Researcher: What is the target?

Modeller: An oxidoreductase molybdopterin-binding domain-containing protein; the sequence may cover just one of its domains.

Target sequence: MYPANFPHTDFRLPAIAPGIHKILFMPLLLLFTMTSWATTNQDTTQRITTTVVVKGLVAHPLVLDINNINQLKVVTGHHLNIVGATGDIKKTFDSYKGISLKSILDSAVITIGHPKEKGKYYIIVKGSDGYTSLYSWNDIYNNPTGEHVFLLFEENGKPIMKDGRFVMICSNDKITGPRHVKWVESIEVAKLP

Researcher: And the starting binder?

Modeller: A 63-residue minibinder that meets the target with two helices and the loop between them.

Starting binder: MRDDDEPRERRLERLLEALQILRQLRRLMADGDGTPEIIRQLLRKLRRQMRKLAEDERERDRR

Modelled complex:
Amino acid sequence: MYPANFPHTDFRLPAIAPGIHKILFMPLLLLFTMTSWATTNQDTTQRITTTVVVKGLVAHPLVLDINNINQLKVVTGHHLNIVGATGDIKKTFDSYKGISLKSILDSAVITIGHPKEKGKYYIIVKGSDGYTSLYSWNDIYNNPTGEHVFLLFEENGKPIMKDGRFVMICSNDKITGPRHVKWVESIEVAKLP
Amino acid sequence: MRDDDEPRERRLERLLEALQILRQLRRLMADGDGTPEIIRQLLRKLRRQMRKLAEDERERDRR
């Protein structure tokens, strides 16, 4: 004969302690609110980025960081001048290391709808401060310039910290400063109407 | 630099990286530019940093 003393087997007691979930959830929630406040009140430290989002008209969106960027072909170069809009040399690097924008776009795969419309496609490179530069599809794929557009992660053999973690530059621009994007946060592929 | 200072510096660096990921997530959501794949990748990176923070705290407590 089975015991019939399970009339109090209703499962109202005890509920799983919500404190265990709150312990994990509360630190994440506090971190989120702190970043909202810090973003509005901090200036230069807020601009440093650790990820670059590759988005827009691409088949394979990417999130690049220091840990995965070496999966693309690393390019090294020597002697880079940052030339201001008035022609003055603002900065010189003896060496630099990065990934070409073309390699990034090859990995993300631009989704070109009609082949004859390639010339309507362009790439928006934006820093966390809103500074923006542009490249056309033809600049990257149909011009020697495409071999000279780099997302840099090292300068003079050192990680880029103050302006980093990533900088975009077109090294064969006559005036390199206007397309020198610091604190790169996104690379977006778009199309003109 | 003492042993105690090195783990503190690593913990601060991880916290700053987590904050930077959260800022990027907030901007993507505010601008409406985040695809599910991008959001998922950023959340995975954030979760990894939070896990490393918790792991560092357990190791500190054992000392």

Researcher: What does the site look like?

Modeller: Its middle is nonpolar, with the target's V53, L62 and V63 on strands and P61 on a loop. Charged residues surround it: K55, D65, R165 and E185. T50, T51 and I48 lie on loops.

Binder helix 1 places Q20 against I48, Q24 by T51 and E185, and R27 in a salt bridge with E185. The loop's D33 pairs with K55. On helix 2, I38 covers V53 and P61, L42 meets T51 and V63, Q41 bonds to the backbone of P61 and V63, and K45 pairs with D65.

Structures and outcomes alike are computed: each verdict is a predicted change in binding, and nothing has been measured.

Researcher: Does the Q20R+L22V variant represent an improvement in binding to the target?

Modeller: No, a regression is predicted. Q20 rests on the target's I48, while L22, also on helix 1, has no steady target contact. The variant's placement is too uncertain to read new contacts. A charged arginine probably suits nonpolar I48 less well than neutral glutamine, but the two mutations aren't separated. The starting design stays the current lead.

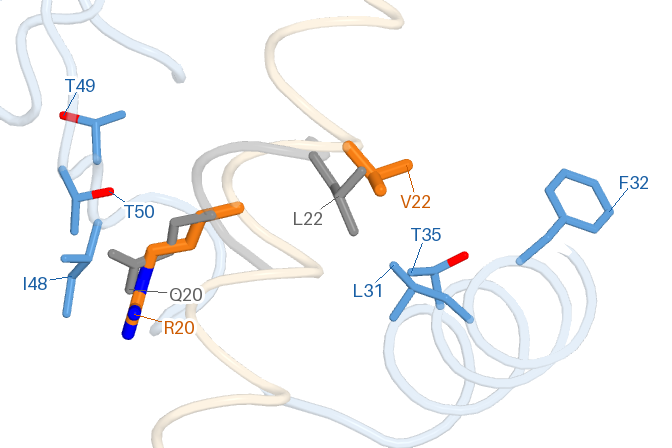
Close-up of Q20R and L22V, with old side chains in gray, new ones in orange and target residues including I48, T49 and T50 in blue. The close-ups each come from a single predicted structure, whose polar contacts are dashed; only those that persist from model to model count as bonds in the text.

Researcher: Can you tell me whether Q20M+R23S improves or worsens binding to the target?

Modeller: It is predicted to worsen it. Q20 is again the residue against I48; R23, on the same helix, only grazes the target's A38, T45 and Q46. The model gives no dependable pose for the variant. Serine gives up arginine's charge and length, which may matter, but the contacts can't say which mutation does the harm. The lead is unchanged.

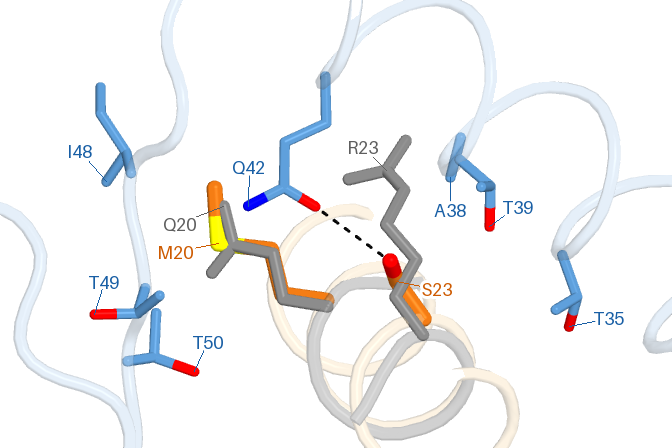
Close-up of Q20M and R23S near target residues A38, Q42, I48 and T50.

Researcher: Should I expect L28F+L46I to boost binding?

Modeller: No, expect a decline, by prediction. L28 lies near the end of helix 1, lightly touching the target's V53 and K55. L46, on helix 2, has no steady target contact. Phenylalanine is bulkier than leucine and may fit poorly there, though the variant's pose is too unsure to show it. Neither mutation is kept.

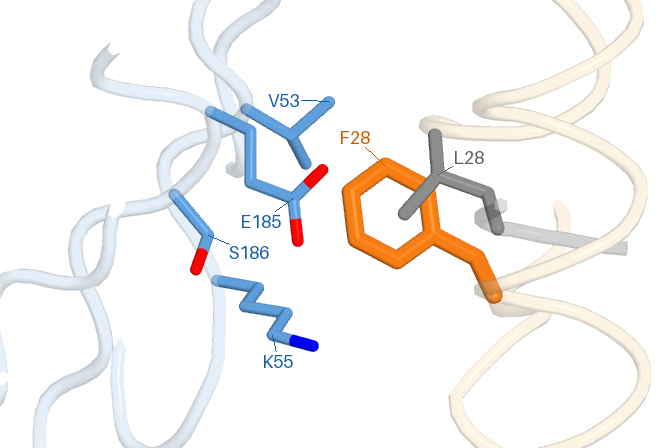
Close-up of L28F near target residues V53, K55, E185 and S186.

Researcher: With respect to the target, does the Q20G+R27K variant of the binder bind more tightly than the current lead?

Modeller: Yes, tighter binding is predicted. G20 keeps only a faint contact, now with the target's T50, so the packing on I48 is gone. K27 preserves the salt bridge with E185, as expected of another positive side chain. The binder shifts, and Q24 loses its packing on T51. These contacts don't explain the gain. Both mutations carry forward in the new lead.

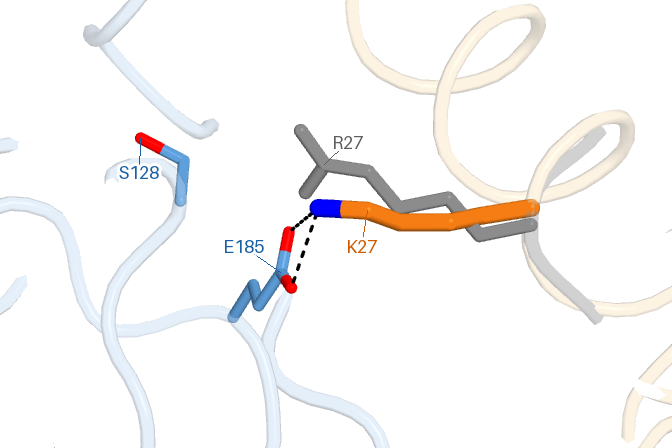
Close-up of R27K near target residues S128 and E185, with the old binder laid onto the new pose.

Researcher: If L15F+L19N+Q24N went into the binder, would the complex with the target be more or less stable?

Modeller: Much less stable, according to the prediction. All three positions are on helix 1. L15 has no steady target contact and L19 just brushes M34, but Q24's side chain bonds to T51 and to the backbone of T51 and E185. Asparagine is shorter and may not reach those partners. The modelled pose is unreliable, and the effects can't be divided. The lead stands.

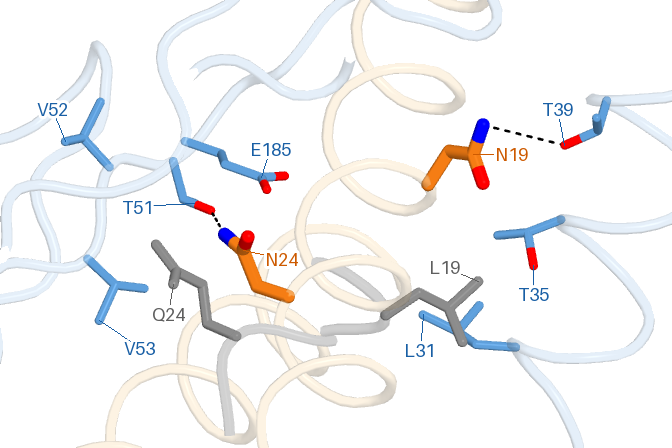
Close-up of Q24N and L19N near target residues L31, T51, V53 and E185.

Researcher: Does the Q24E+E37F+E57D variant represent an improvement in binding to the target?

Modeller: No, a large regression is predicted. Glutamate at 24 would bring a negative charge close to the target's E185, where neutral glutamine bonds to the backbone; repulsion is a likely problem. On helix 2, E37 only skims P61 and E57 has no steady contact. With no trustworthy pose, their shares stay unknown. All three are dropped.

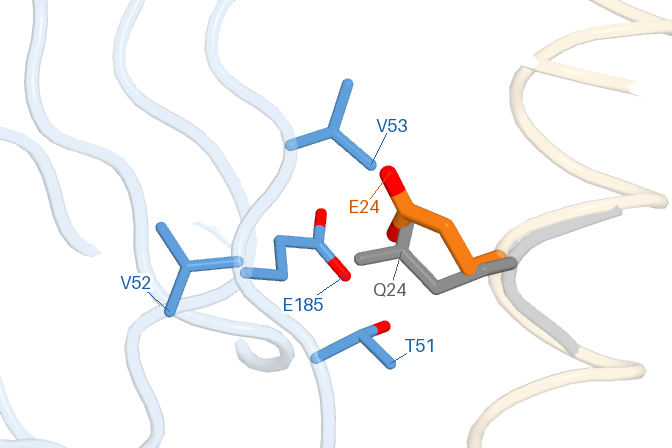
Close-up of Q24E near target residues T51, V52, V53 and E185, with the variant laid onto the earlier design's pose.

Researcher: Can you tell me whether Q24M+M29R improves or worsens binding to the target?

Modeller: It is predicted to improve it. M24 gives up glutamine's hydrogen bonds to T51 and E185 and lies against V53 and E185 instead. A nonpolar side chain plausibly suits V53. Position 29, at the end of helix 1, has no steady target contact before or after, so any contribution from R29 is unclear. Both mutations join the lead.

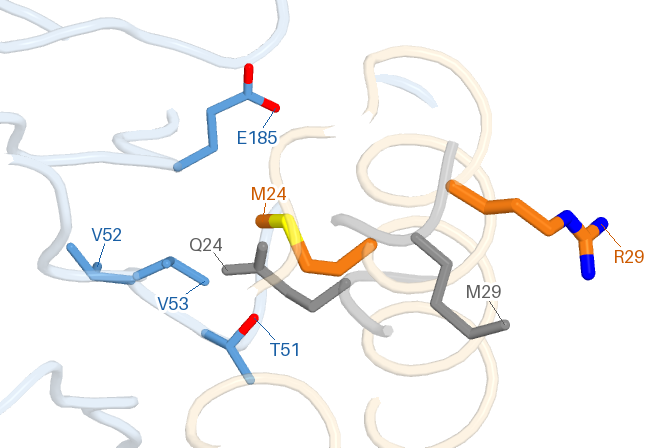
Close-up of Q24M and M29R near target residues T51, V52, V53 and E185.

Researcher: Should I expect L15S+K27H+M50Q to boost binding?

Modeller: No, expect a steep decline, by prediction. K27 holds the salt bridge with the target's E185. Histidine is mostly uncharged at neutral pH, so it would probably be a weaker partner. L15 on helix 1 and M50 on helix 2 have no steady target contact. The variant can't be placed with confidence, so blame can't be assigned. K27 remains in the lead.

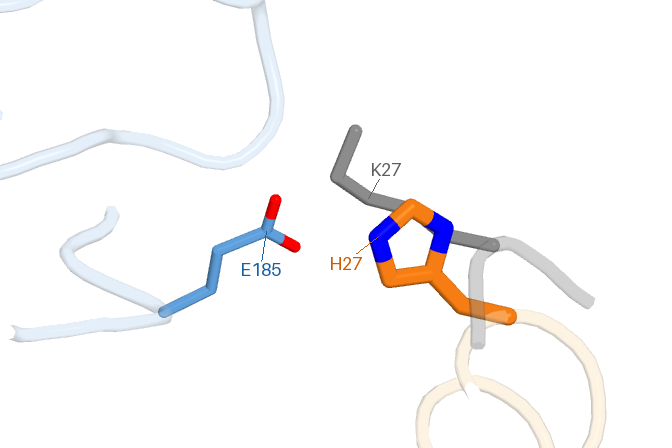
Close-up of K27H near target residue E185.

Researcher: With respect to the target, does the E37D+L53Q+A54G variant of the binder bind more tightly than the current lead?

Modeller: No; binding is predicted to be far weaker. All three sites are on helix 2. E37 has a marginal contact with P61, while L53 and A54 have no steady one. The lead's contacts therefore don't explain so large a drop. One possibility is that glycine at 54 loosens the helix, but the pose is too uncertain to test that. The lead is retained.

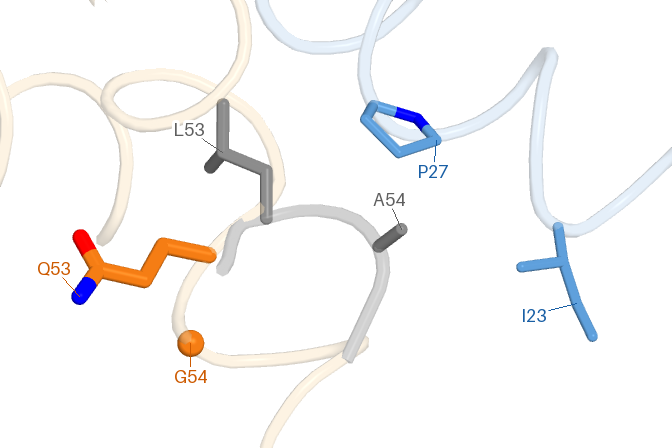
Close-up of L53Q and A54G near target residues I23 and P27, with the variant laid onto the earlier design's pose.

Researcher: If L42R+R48F+L53V went into the binder, would the complex with the target be more or less stable?

Modeller: Much less stable, the model predicts. L42, on helix 2, packs against the target's V63. Arginine would put a charge against that nonpolar surface, a likely mismatch. R48 only grazes N67, and L53 lacks steady contact. No clear pose emerges, and the three changes remain entangled. L42 stays in the lead.

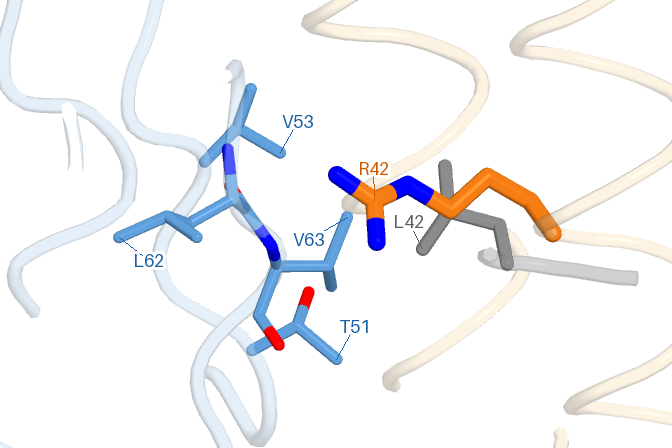
Close-up of L42R near target residues T51, V53, L62 and V63, with the variant laid onto the earlier design's pose.

Researcher: Does the Q41R+K45Y+R58K variant represent an improvement in binding to the target?

Modeller: No, a large regression is predicted. On helix 2, Q41's side chain bonds to the backbone of P61 and V63. K45 bonds to V63's backbone and forms a salt bridge with D65. Tyrosine can't replace that positive charge, which may contribute. R58 has no steady target contact. The new arrangement is unresolved, so the loss can't be pinned on one mutation. The lead is unchanged.

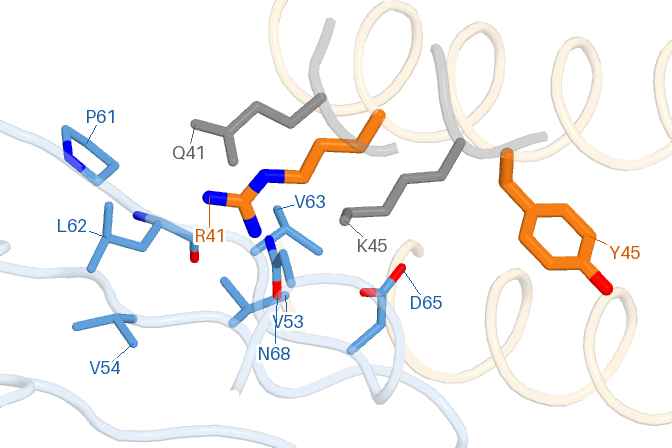
Close-up of K45Y and Q41R near target residues P61, L62, V63 and D65, with the variant laid onto the earlier design's pose.

Researcher: Can you tell me whether R8A+L15Q+K45L improves or worsens binding to the target?

Modeller: It is predicted to improve it. L45 loses lysine's salt bridge with D65 and its bond to V63's backbone, but still packs against both residues. Leucine's nonpolar side chain plausibly suits V63. R8 and L15, on helix 1, have no steady target contact before or after. The pose also shifts, so the credit is shared or unknown. All three mutations enter the lead.

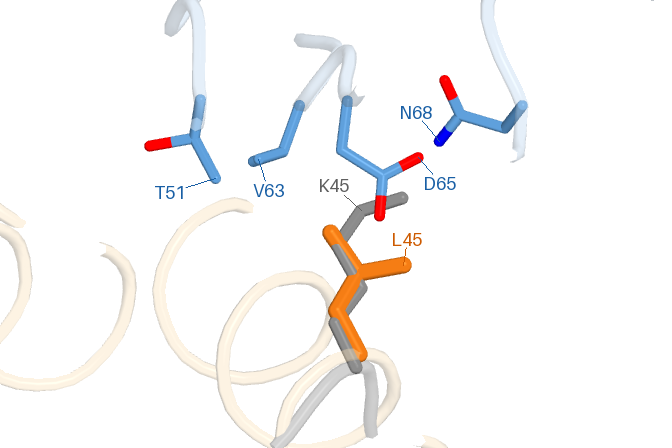
Close-up of K45L near target residues T51, V63, D65 and N68, with the old binder laid onto the new pose.

Researcher: Should I expect L16I+E17Q+L19M to boost binding?

Modeller: Yes, a boost is likely, by prediction. All three are on helix 1. Q17 gives up E17's salt bridge with the target's R165 and hydrogen bond to N67, but its backbone still bonds to T50, and it now packs there too. I16 lightly touches T50 and R165; M19 has no steady contact. With the pose moving as well, the contacts don't show what drives the gain. All three are carried forward.

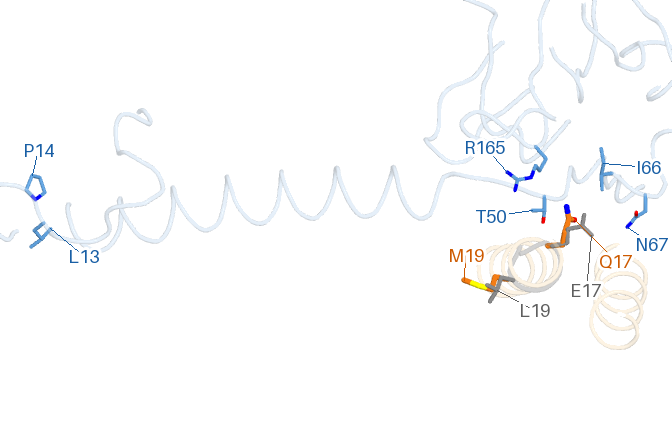
Close-up of E17Q and L19M near target residues T50, I66, N67 and R165.

Researcher: With respect to the target, does the E13R+I38L+R48E variant of the binder bind more tightly than the current lead?

Modeller: No; binding is predicted to be far weaker. On helix 1, E13 pairs with the target's R165. Arginine replaces that attraction with two like charges, probably a penalty. L38 still covers V53 and P61, while E48 loses a slight contact with N67. The pose shifts, costing Q17's backbone bond to T50 and L42's packing on T51. The lead keeps E13, I38 and R48.

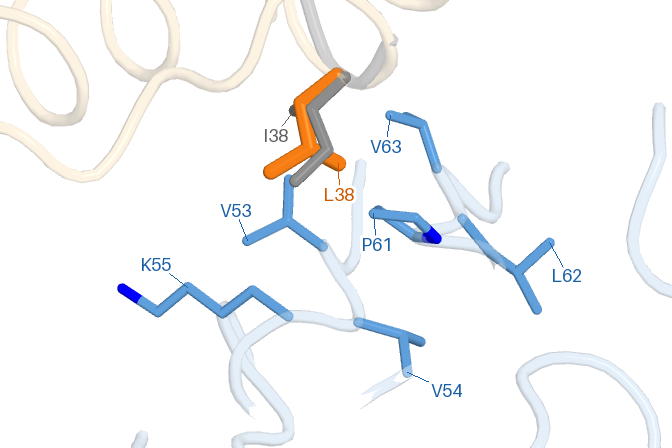
Close-up of I38L near target residues V53, K55, P61 and V63, with the old binder laid onto the new pose.

Researcher: If I16V+E37N+R48K went into the binder, would the complex with the target be more or less stable?

Modeller: About equally stable, by prediction. V16 keeps the light touches on T50 and R165. N37 has less contact with P61 than E37 does, and K48 loses the slight one with N67. The pose shifts too. These contacts were probably minor, although opposing effects could cancel. The variant doesn't replace the lead.

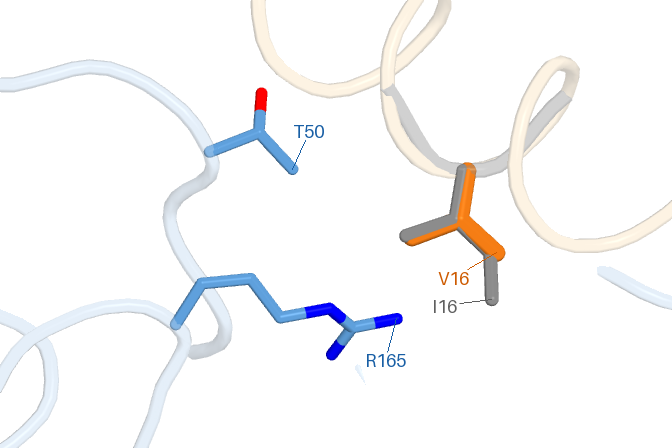
Close-up of I16V near target residues T50 and R165, with the old binder laid onto the new pose.

Researcher: Does the L25I+L43Y variant represent an improvement in binding to the target?

Modeller: No, a regression is predicted. Neither L25 on helix 1 nor L43 on helix 2 has steady target contact, and their replacements have none either. Q15 even gains packing on the target's M34. The interface contacts don't explain the loss. Both leucines stay in the lead.

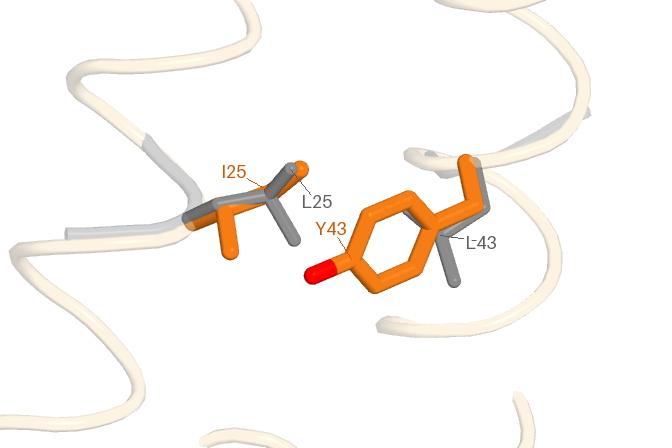
Close-up of L43Y and L25I, with the old binder laid onto the new pose and no target residue close enough to be drawn.

Researcher: Can you tell me whether I38E+L45E improves or worsens binding to the target?

Modeller: It is predicted to worsen it greatly. I38 packs on V53 and P61, and L45 on V63 and D65, all from helix 2. Glutamates would set negative charges against nonpolar surface and, at 45, beside the target's acidic D65. That is a likely reason, though the pose is unreliable and the pair isn't separated. The lead is unchanged.

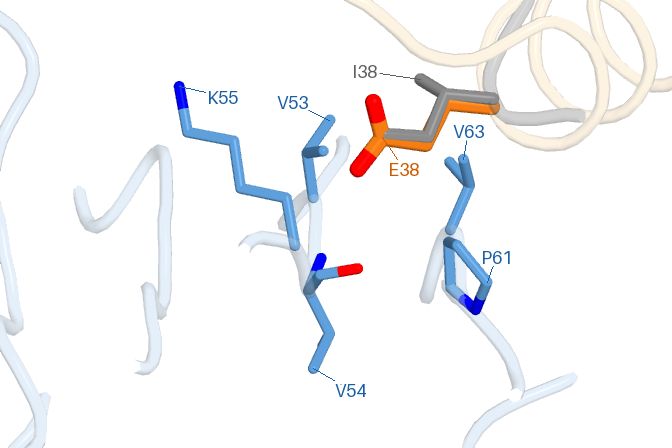
Close-up of I38E near target residues V53, K55, P61 and V63, with the variant laid onto the earlier design's pose.

Researcher: Should I expect Q17M+E37N to boost binding?

Modeller: No, expect a steep decline, by prediction. M17 packs on T50, D65 and I66, but the backbone bond to T50 disappears as the pose shifts. N37 still packs on P61. Nonpolar methionine may be a poor neighbour for charged D65. E37N also appeared in the neutral I16V+E37N+R48K variant, which points suspicion at Q17M without proving it. Neither mutation is adopted.

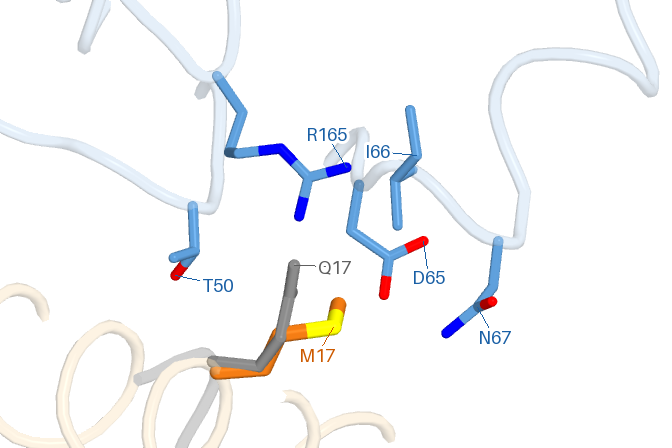
Close-up of Q17M near target residues T50, D65, I66, N67 and R165.

Researcher: Which design finishes best?

Modeller: The one that took in L16I+E17Q+L19M, on top of Q20G+R27K, Q24M+M29R and R8A+L15Q+K45L. It is predicted to bind far better than the starting design, with a confidently modelled interface.

Final binder: MRDDDEPAERRLERQIQAMGILRMLRKLRADGDGTPEIIRQLLRLLRRQMRKLAEDERERDRR

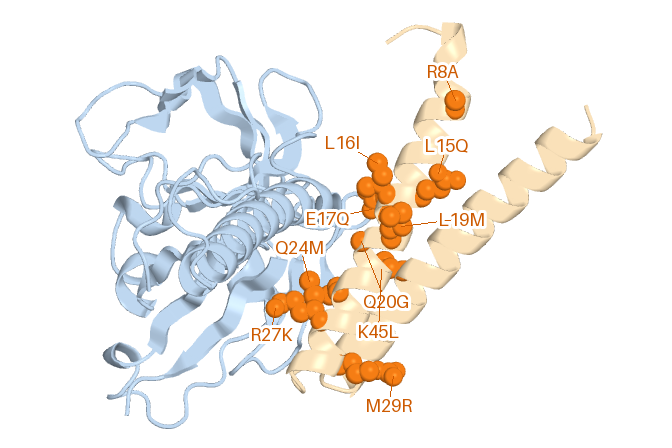
The whole final complex, with the target in pale blue, the binder in pale orange and the side chains that differ from the start as orange spheres.

Researcher: So what does this target want from a binder?

Modeller: The predictions favor a nonpolar centre with matched charges around it. On helix 2, I38, L42 and L45 cover V53, P61 and V63. Keep them nonpolar: variants with a charge introduced at these positions fare far worse, though always in combinations. Lysine at 45 was workable, but the leucine-containing variant did better. Q41 is worth keeping for its side-chain bonds to the backbone of P61 and V63.

On helix 1, position 24 favors methionine against V53; the variants with asparagine or glutamate there did far worse. Position 27 wants a lasting positive charge for E185, and E13 a negative one for R165. In the loop, D33 pairs with K55, though it was never varied. Q17 is favored near T50 over methionine, with some doubt. R23 packs on Q46 and bonds to I48's backbone, so it is a sensible residue to keep. Position 20 did best as glycine, for reasons the contacts don't reveal.

Avoid like charges facing E185, R165 or D65. Be careful, too, with residues that don't touch the target: L25I+L43Y lost ground without changing a direct contact of either residue. Most mutations came in groups, so these are leanings to test one at a time.